Researcher: The target is the DUF952 domain-containing protein from Verticillium longisporum.

Target sequence: MSIADIPSPLPTYLYKIIPSAPPATLPQEWPLSDLDRKDGYIHLSTARQAPVTAGLFFKEHQSLWVLKLRLASFAAGNLRWEAAGSDVYPHLYGQNFGAAEIVDARELRRGEAQVWGMALEGEVWLE

Starting minibinder sequence: SAAERYRRLLFDLRDGRDDPDLLDPFKFAVQRFERRGGPDERRIAELLRRAMAEAMAGASEAELDRLARELAEAAERAGADELFFYDYYLSQ

A model of the two together, with the target as the first chain:
Amino acid sequence: MSIADIPSPLPTYLYKIIPSAPPATLPQEWPLSDLDRKDGYIHLSTARQAPVTAGLFFKEHQSLWVLKLRLASFAAGNLRWEAAGSDVYPHLYGQNFGAAEIVDARELRRGEAQVWGMALEGEVWLE
Amino acid sequence: SAAERYRRLLFDLRDGRDDPDLLDPFKFAVQRFERRGGPDERRIAELLRRAMAEAMAGASEAELDRLARELAEAAERAGADELFFYDYYLSQ
Repeated sequence: MSIADIPSPLPTYLYKIIPSAPPATLPQEWPLSDLDRKDGYIHLSTARQAPVTAGLFFKEHQSLWVLKLRLASFAAGNLRWEAAGSDVYPHLYGQNFGAAEIVDARELRRGEAQVWGMALEGEVWLE
Repeated sequence: SAAERYRRLLFDLRDGRDDPDLLDPFKFAVQRFERRGGPDERRIAELLRRAMAEAMAGASEAELDRLARELAEAAERAGADELFFYDYYLSQ
């Protein structure tokens, strides 16, 4: 019986949703959230998954900041694709990320009456 | 309170059980706690699976309220701040 598949080819970028604007000078190591620290891996999303994550877990937010990370910058074997919810999500083990892995950051916004999935549909910055 | 939030989530799941957006947060939580693997975390995952099953089966408000309280107690025992919707990405 097949489990949800790992993307093929792997995406160029992965995304980290954060609650507030990043500092102007990005740290070498991004501070772990309590969730990431307790779980023992960093939760990331693909471009397709970021709107889903926002819609499920950030319903009360009208704006979010998102970090764009280069997948190829991670050490071989540290990125694991694991079942989460109804999909397969990238989880980063054994390392952190920071200024070396972050290629861009952006505030994304929704209208007061929009759900995140609709607001981010067709968002070209999520590639 | 945590118990009130969990009760509301279970009622919403019972009432809208065809909606994957209501089910997926429970699946995320179960998988997270199973992956952590400690005995308290396994208890939380077991309670979450049971609560999901009861809500999907249309259990009474009294039954779901009891399960919500059990979840809140288990989360407190494990030192978990939130099981479902505390933002994955908030730093402390």

Modeller: All structures and binding outcomes here are computed predictions, not experimental measurements.

Researcher: Is the p.Gln31Glu version a better binder than the starting sequence?

Modeller: No, it's predicted to be a poorer binder. Like glutamine, glutamate at this helix 2 position rests against target Ala84 and hydrogen-bonds to the Gly85 backbone. Elsewhere, however, binder Asp24 and Pro25 leave target Leu56, and binder Lys27 loses its hydrogen bond to target Ser86. The added charge may shift how the helix sits. The starting design remains the parent sequence, meaning the best so far, on which each mutant is built.

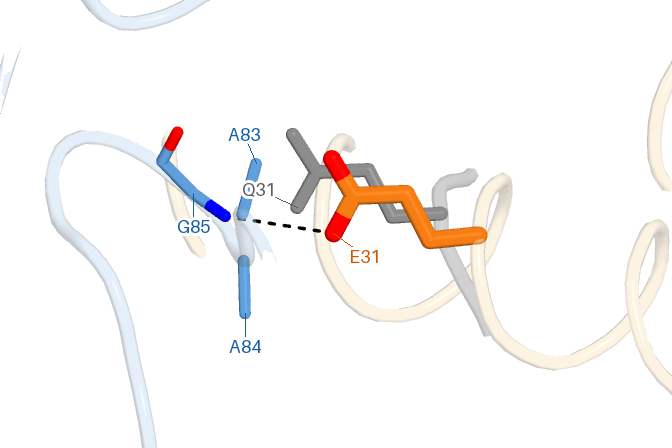
Close-up of p.Gln31Glu, with the old side chain gray, the new one orange, and target Ala83, Ala84 and Gly85 blue. Throughout, dashed lines are the polar contacts of just the one model drawn; only those that persist from model to model count as bonds in the text.

Researcher: How does the p.Arg35Glu mutant stack up against the parent sequence?

Modeller: Far behind it in predicted binding. Binder Arg35, in helix 2, forms a salt bridge with target Glu82 and hydrogen-bonds to Tyr41 and the Ala83 backbone. The mutant cannot be placed reliably on the target, plausibly because glutamate brings a negative charge toward an acidic partner.

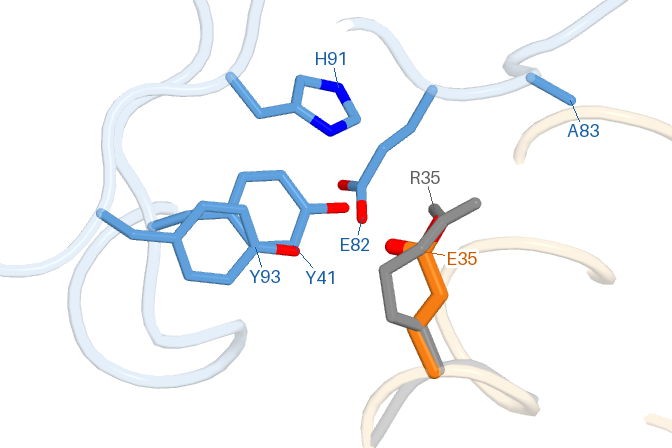
The p.Arg35Glu mutant overlaid on the parent pose, near target Tyr41, Glu82 and Ala83.

Researcher: Does p.Gly79Tyr outperform the parent sequence at binding?

Modeller: No, it's predicted to underperform badly. Gly79 sits in a binder loop and only grazes target Lys38, yet the mutant has no dependable docked arrangement. That faint contact doesn't explain the loss. The loop may need glycine's backbone freedom or lack room for a ring.

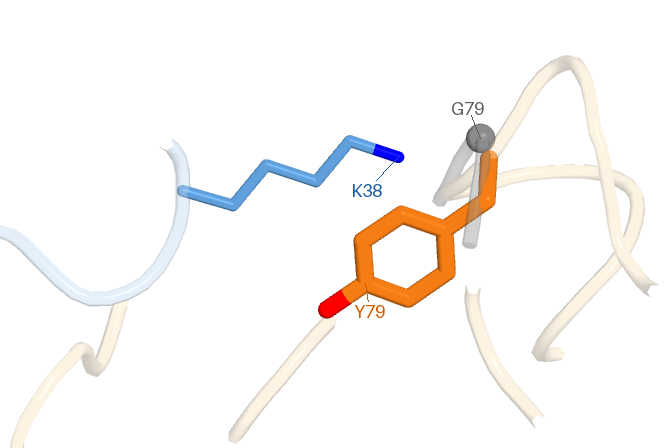
The p.Gly79Tyr mutant overlaid on the parent pose, beside target Lys38.

Researcher: Is the p.Arg36Phe version a better binder than the parent sequence?

Modeller: No, it's expected to be a much poorer one. Binder Arg36, in helix 2, lies against target Lys38 and Asp39 and forms a salt bridge with the latter. Phenylalanine offers bulk but no charge to pair with the aspartate, which may be why no convincing complex emerges.

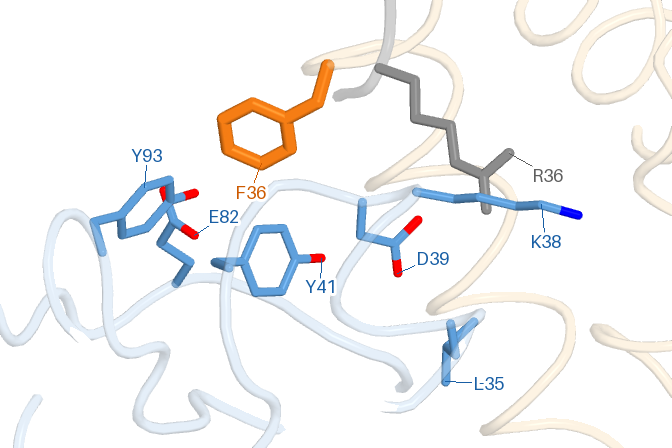
The p.Arg36Phe mutant overlaid on the parent pose, with target residues including Leu35, Lys38 and Asp39.

Researcher: How does p.Asp21Glu compare with the parent sequence?

Modeller: Roughly level in predicted binding. Binder Asp21, in helix 2, leans on target Leu56, whereas the longer glutamate keeps the charge but only brushes that leucine. The looser contact seems to cost little in this background, and the parent sequence keeps aspartate.

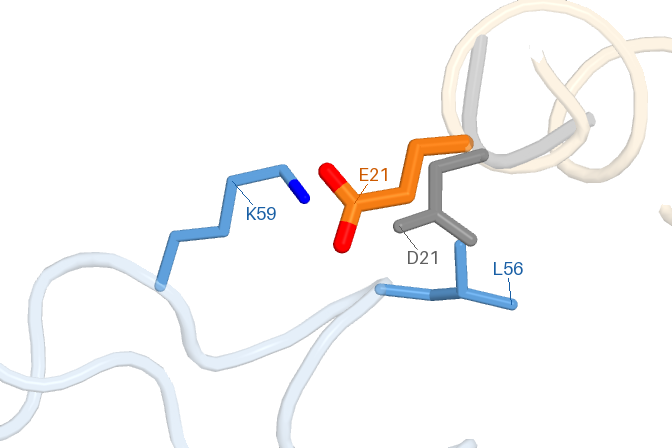
Close-up of p.Asp21Glu with target Leu56 and Lys59.

Researcher: Does p.Arg32Ser outperform the parent sequence?

Modeller: No, its computed binding is far worse. From helix 2, binder Arg32 reaches target Leu35, Asp39 and His43, pairing its charge with Asp39. Serine is neutral and probably too short to span that gap, and the mutant's position on the target becomes uncertain.

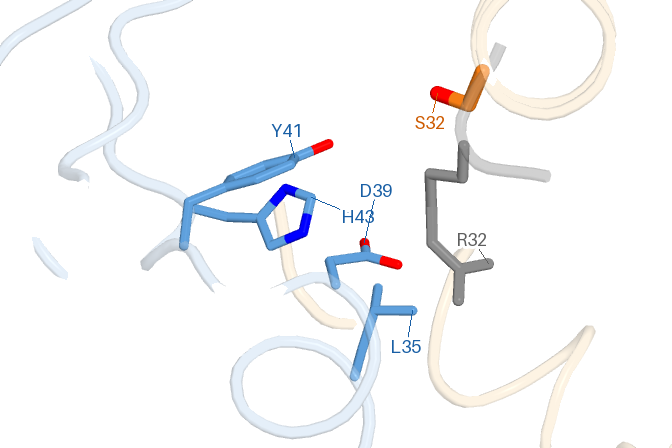
Close-up of p.Arg32Ser with target Leu35, Asp39, Tyr41 and His43.

Researcher: Does p.Arg36Ala make a better binder than the parent sequence?

Modeller: No, a much poorer one is predicted, with no reliable placement. Alanine removes both the long chain that lies along target Lys38 and the charge that pairs with Asp39. Since small and large nonpolar replacements both fail here, the missing salt bridge is a likelier cause than size alone.

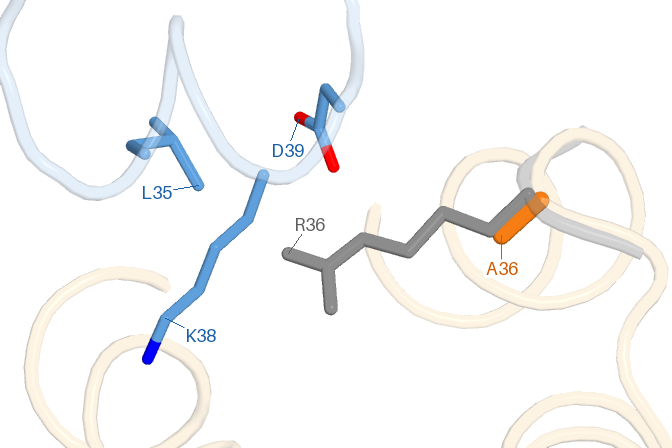
The p.Arg36Ala mutant overlaid on the parent pose, near target Leu35, Lys38 and Asp39.

Researcher: Where does p.Phe84Gln stand against the parent sequence?

Modeller: Far behind it in modelled binding, and without a trustworthy docking. Phe84, in a binder loop, makes only glancing contact with target Phe57, so direct contacts don't account for this. Its ring may support the binder's own packing in a way that polar glutamine cannot.

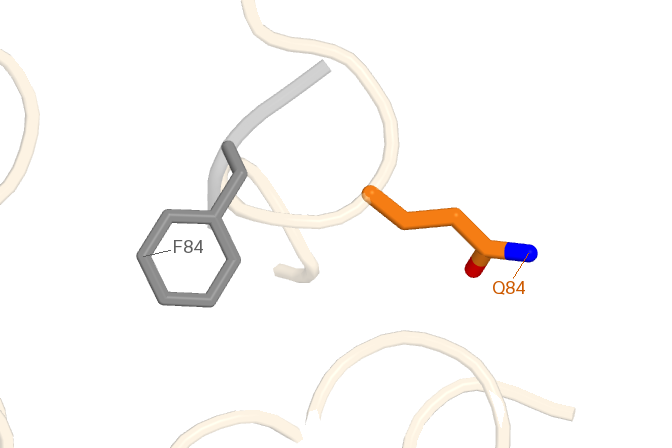
Close-up of p.Phe84Gln, with the mutant overlaid on the parent pose.

Researcher: Does p.Arg35Leu outperform the parent sequence?

Modeller: No, it's predicted to underperform by a wide margin, and its binding mode is unclear. Leucine's side chain can neither pair with target Glu82 nor hydrogen-bond to Tyr41 and the Ala83 backbone as arginine does. Because leucine is neutral, charge repulsion seems not to be the only way to lose at this position.

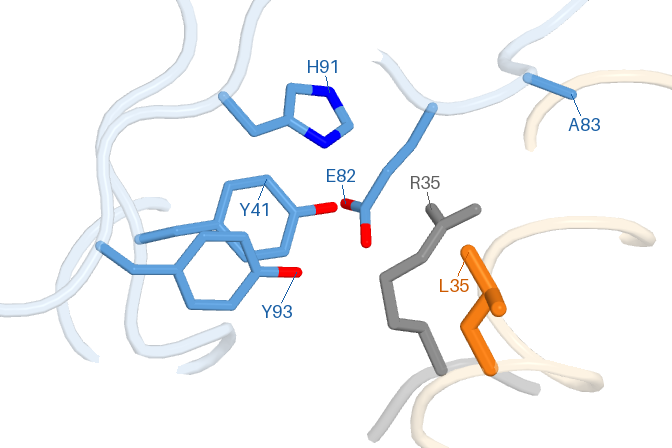
Close-up of p.Arg35Leu with target Tyr41, Glu82, Ala83, His91 and Tyr93.

Researcher: Is the p.Phe28Tyr version a better binder than the parent sequence?

Modeller: No, it's computed to be far poorer. Binder Phe28, in helix 2, nestles among target Leu56, Phe57, Ala84, Gly85 and Tyr89. Tyrosine adds only a hydroxyl, yet no well-defined complex results. This largely nonpolar pocket may offer that group neither room nor a suitably placed hydrogen-bond partner.

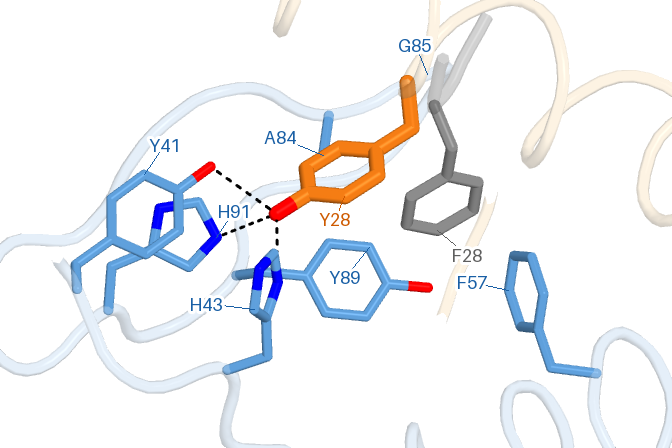
Close-up of p.Phe28Tyr with target residues including Phe57, Ala84, Gly85 and Tyr89.

Researcher: How does p.Arg35Gly stack up against the parent sequence?

Modeller: Far behind it in predicted binding, with no settled position on the target. Glycine removes the side chain that engages target Tyr41, Glu82 and Ala83, and may also loosen the helix. Glutamate, leucine and glycine all lack arginine's charged, hydrogen-bonding tip, which is probably their shared problem.

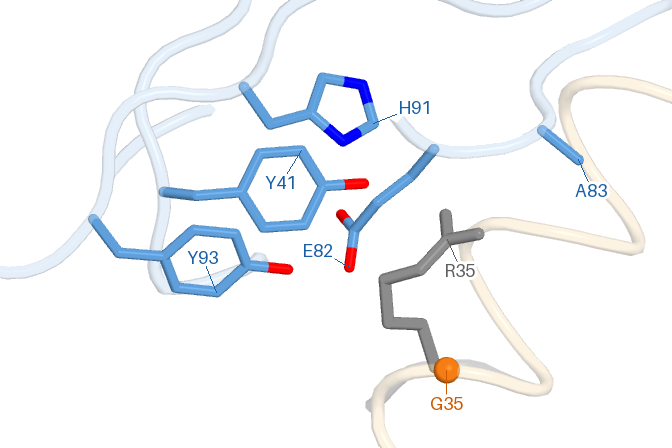
The p.Arg35Gly mutant overlaid on the parent pose, near target Tyr41, Glu82 and Ala83.

Researcher: Does p.Leu90Asn outperform the parent sequence?

Modeller: Yes, it's predicted to outperform it. Leu90, in a loop near the binder's C terminus, has no consistent contact with the target. Asparagine hydrogen-bonds to the backbone of target Phe57 and Glu60 and rests against Glu60. Its amide can both donate and accept hydrogen bonds, which likely suits this target loop. Binder Tyr86 also gains a hydrogen bond to target Glu60 and binder Tyr89 meets target Leu35, though binder Asp24 leaves target Leu56. This mutant becomes the parent sequence.

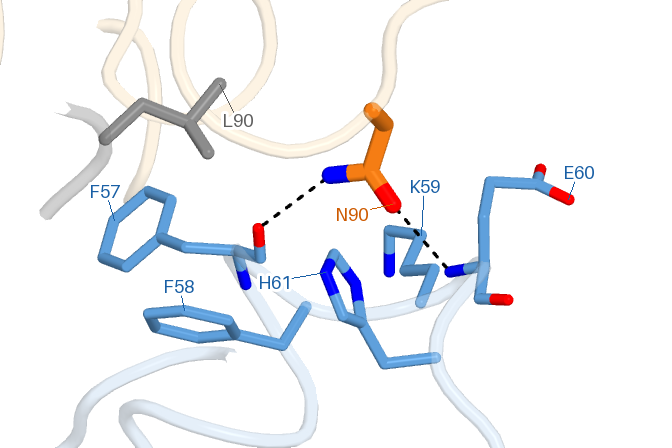
Close-up of p.Leu90Asn, with the earlier binder overlaid on the new pose, beside target Phe57, Phe58, Lys59, Glu60 and His61.

Researcher: With Asn90 in place, does p.Asp21Glu make a better binder than the parent sequence?

Modeller: No, this time it's predicted to be much poorer. Aspartate sits against target Leu56, while glutamate merely skims Leu56 and Lys59. Binder Tyr88 also loses a contact with target Asp34 that this parent has. These modest changes don't fully explain so large a drop, but the result suggests that a replacement tolerated in one background can be costly in another. Asp21 stays.

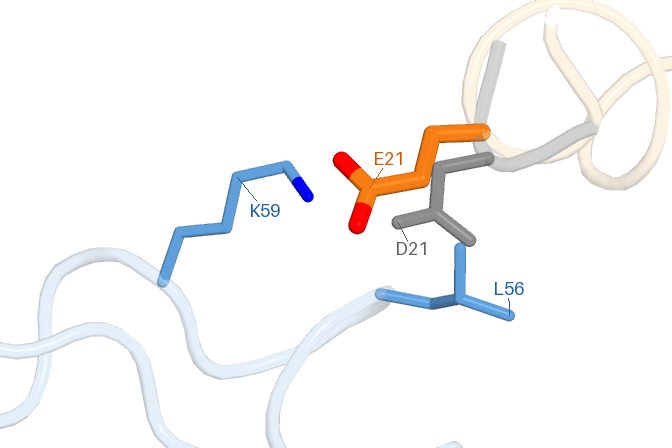
Close-up of p.Asp21Glu beside target Leu56 and Lys59.

Researcher: How does p.Lys27Tyr compare with the parent sequence?

Modeller: Its expected binding is far behind. Binder Lys27, in helix 2, runs past target Gly85 and hydrogen-bonds to Ser86. The mutant has no credible docked position, perhaps because a rigid ring cannot follow that target loop as flexible lysine does.

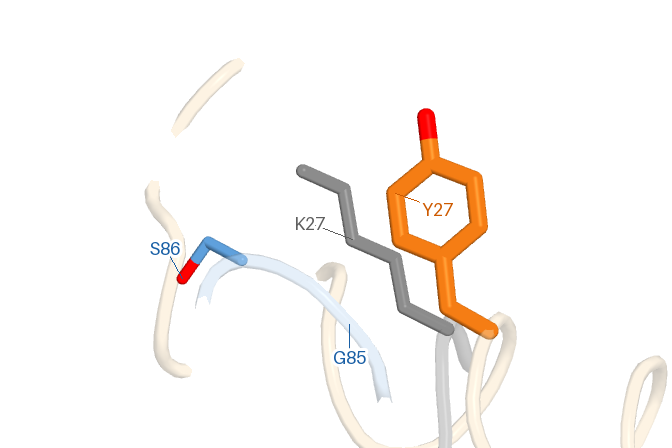
Close-up of p.Lys27Tyr with target Gly85 and Ser86.

Researcher: Does p.Phe85Met outperform the parent sequence?

Modeller: Yes, it does in predicted binding. In this parent, binder Phe85 in helix 5 presses against target Leu35, His43 and Phe57. Methionine keeps those partners, and binder Asp24 regains its contact with target Leu56. The unchanged partners leave the cause open, though a flexible hydrophobic chain may fit the patch more comfortably than a ring. The parent sequence now carries both Met85 and Asn90.

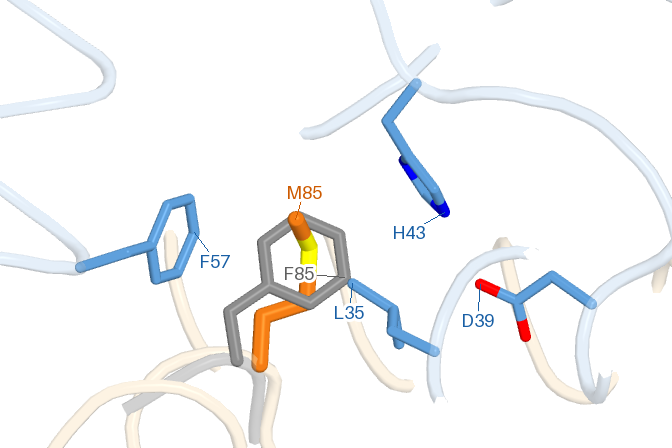
Close-up of p.Phe85Met with target Leu35, Asp39, His43 and Phe57.

Researcher: Is the p.Tyr89Phe version a better binder than the parent sequence?

Modeller: No, they're predicted to be on par. Either ring at this helix 5 position contacts target Leu35, Phe57 and Phe58, so the hydroxyl appears dispensable. Binder Arg36 gains a hydrogen bond to the backbone of target Lys38, while binder Asn90 loses its bond to the backbone of target Glu60. The parent sequence keeps tyrosine.

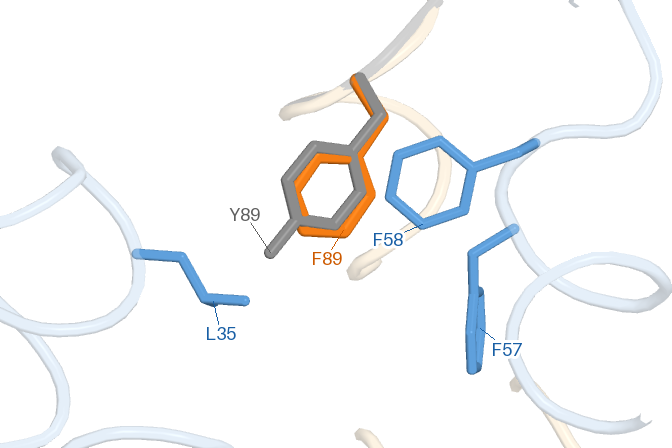
Close-up of p.Tyr89Phe with target Leu35, Phe57 and Phe58.

Researcher: How does p.Met85Asp stack up against the parent sequence?

Modeller: Far behind it in computed binding. Methionine covers target Leu35, His43 and Phe57, whereas aspartate makes no lasting target contact. Binder Asn90 also loses its backbone hydrogen bonds to target Phe57 and Glu60 and its packing against Glu60. Binder Arg32 picks up target Leu35, which doesn't compensate. A short, charged side chain is probably costly to bury on this mostly hydrophobic patch, and Met85 stays.

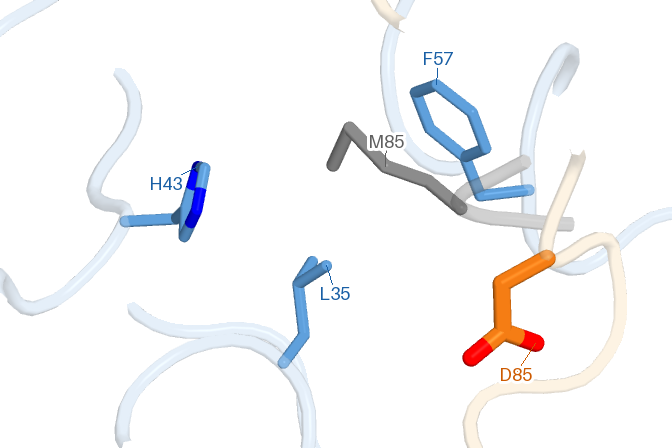
Close-up of p.Met85Asp with target Leu35, His43 and Phe57.

Researcher: Does p.Phe28Leu outperform the parent sequence?

Modeller: No, it's predicted to underperform severely, and no reliable complex forms in the model. In this parent, binder Phe28 sits among target Phe57, Ala84, Gly85 and Tyr89. Leucine is hydrophobic too, but smaller and branched. Together with the tyrosine result, this suggests that the pocket needs a flat ring without a polar tip.

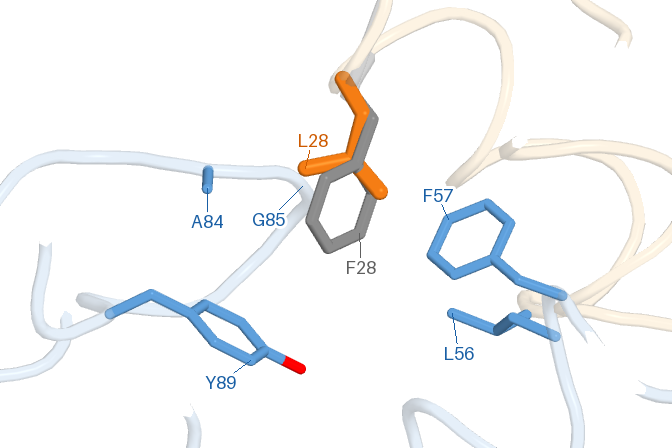
The p.Phe28Leu mutant overlaid on the parent pose, near target Leu56, Phe57, Ala84, Gly85 and Tyr89.

Researcher: Which design is best overall?

Modeller: The one carrying p.Leu90Asn and p.Phe85Met. Its predicted binding is far better than the starting design's, and its interface is modelled with confidence.

Final sequence: SAAERYRRLLFDLRDGRDDPDLLDPFKFAVQRFERRGGPDERRIAELLRRAMAEAMAGASEAELDRLARELAEAAERAGADELFMYDYYNSQ

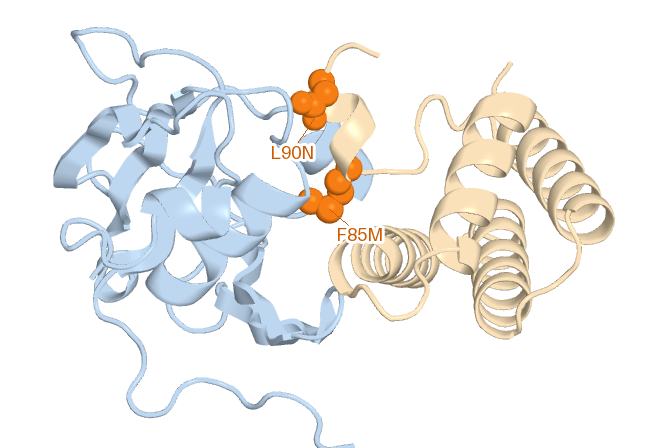
The whole final complex, with the target pale blue, the binder pale orange, and side chains that differ from the start as orange spheres.

Researcher: What does this target want from a binder?

Modeller: In helix 2, the predictions favor phenylalanine at position 28 for the pocket lined by target Phe57 and Tyr89. They favor arginines at 32 and 36 to pair with target Asp39, arginine at 35 for target Glu82 and Tyr41, and flexible Lys27 and neutral Gln31 alongside target residues 84 to 86.

In and just after helix 5, they favor methionine at 85 against target Leu35, His43 and Phe57, either tyrosine or phenylalanine at 89 over target Leu35, Phe57 and Phe58, and asparagine at 90 to hydrogen-bond with the target loop from Phe57 to His61.

They argue against removing those arginines, swapping binder Phe28 for tyrosine or leucine, putting tyrosine at 27, or placing acidic side chains at 31, 35 or 85. They also favor keeping binder Asp21, Gly79 and Phe84, where replacements can be costly even though contact with the target is limited.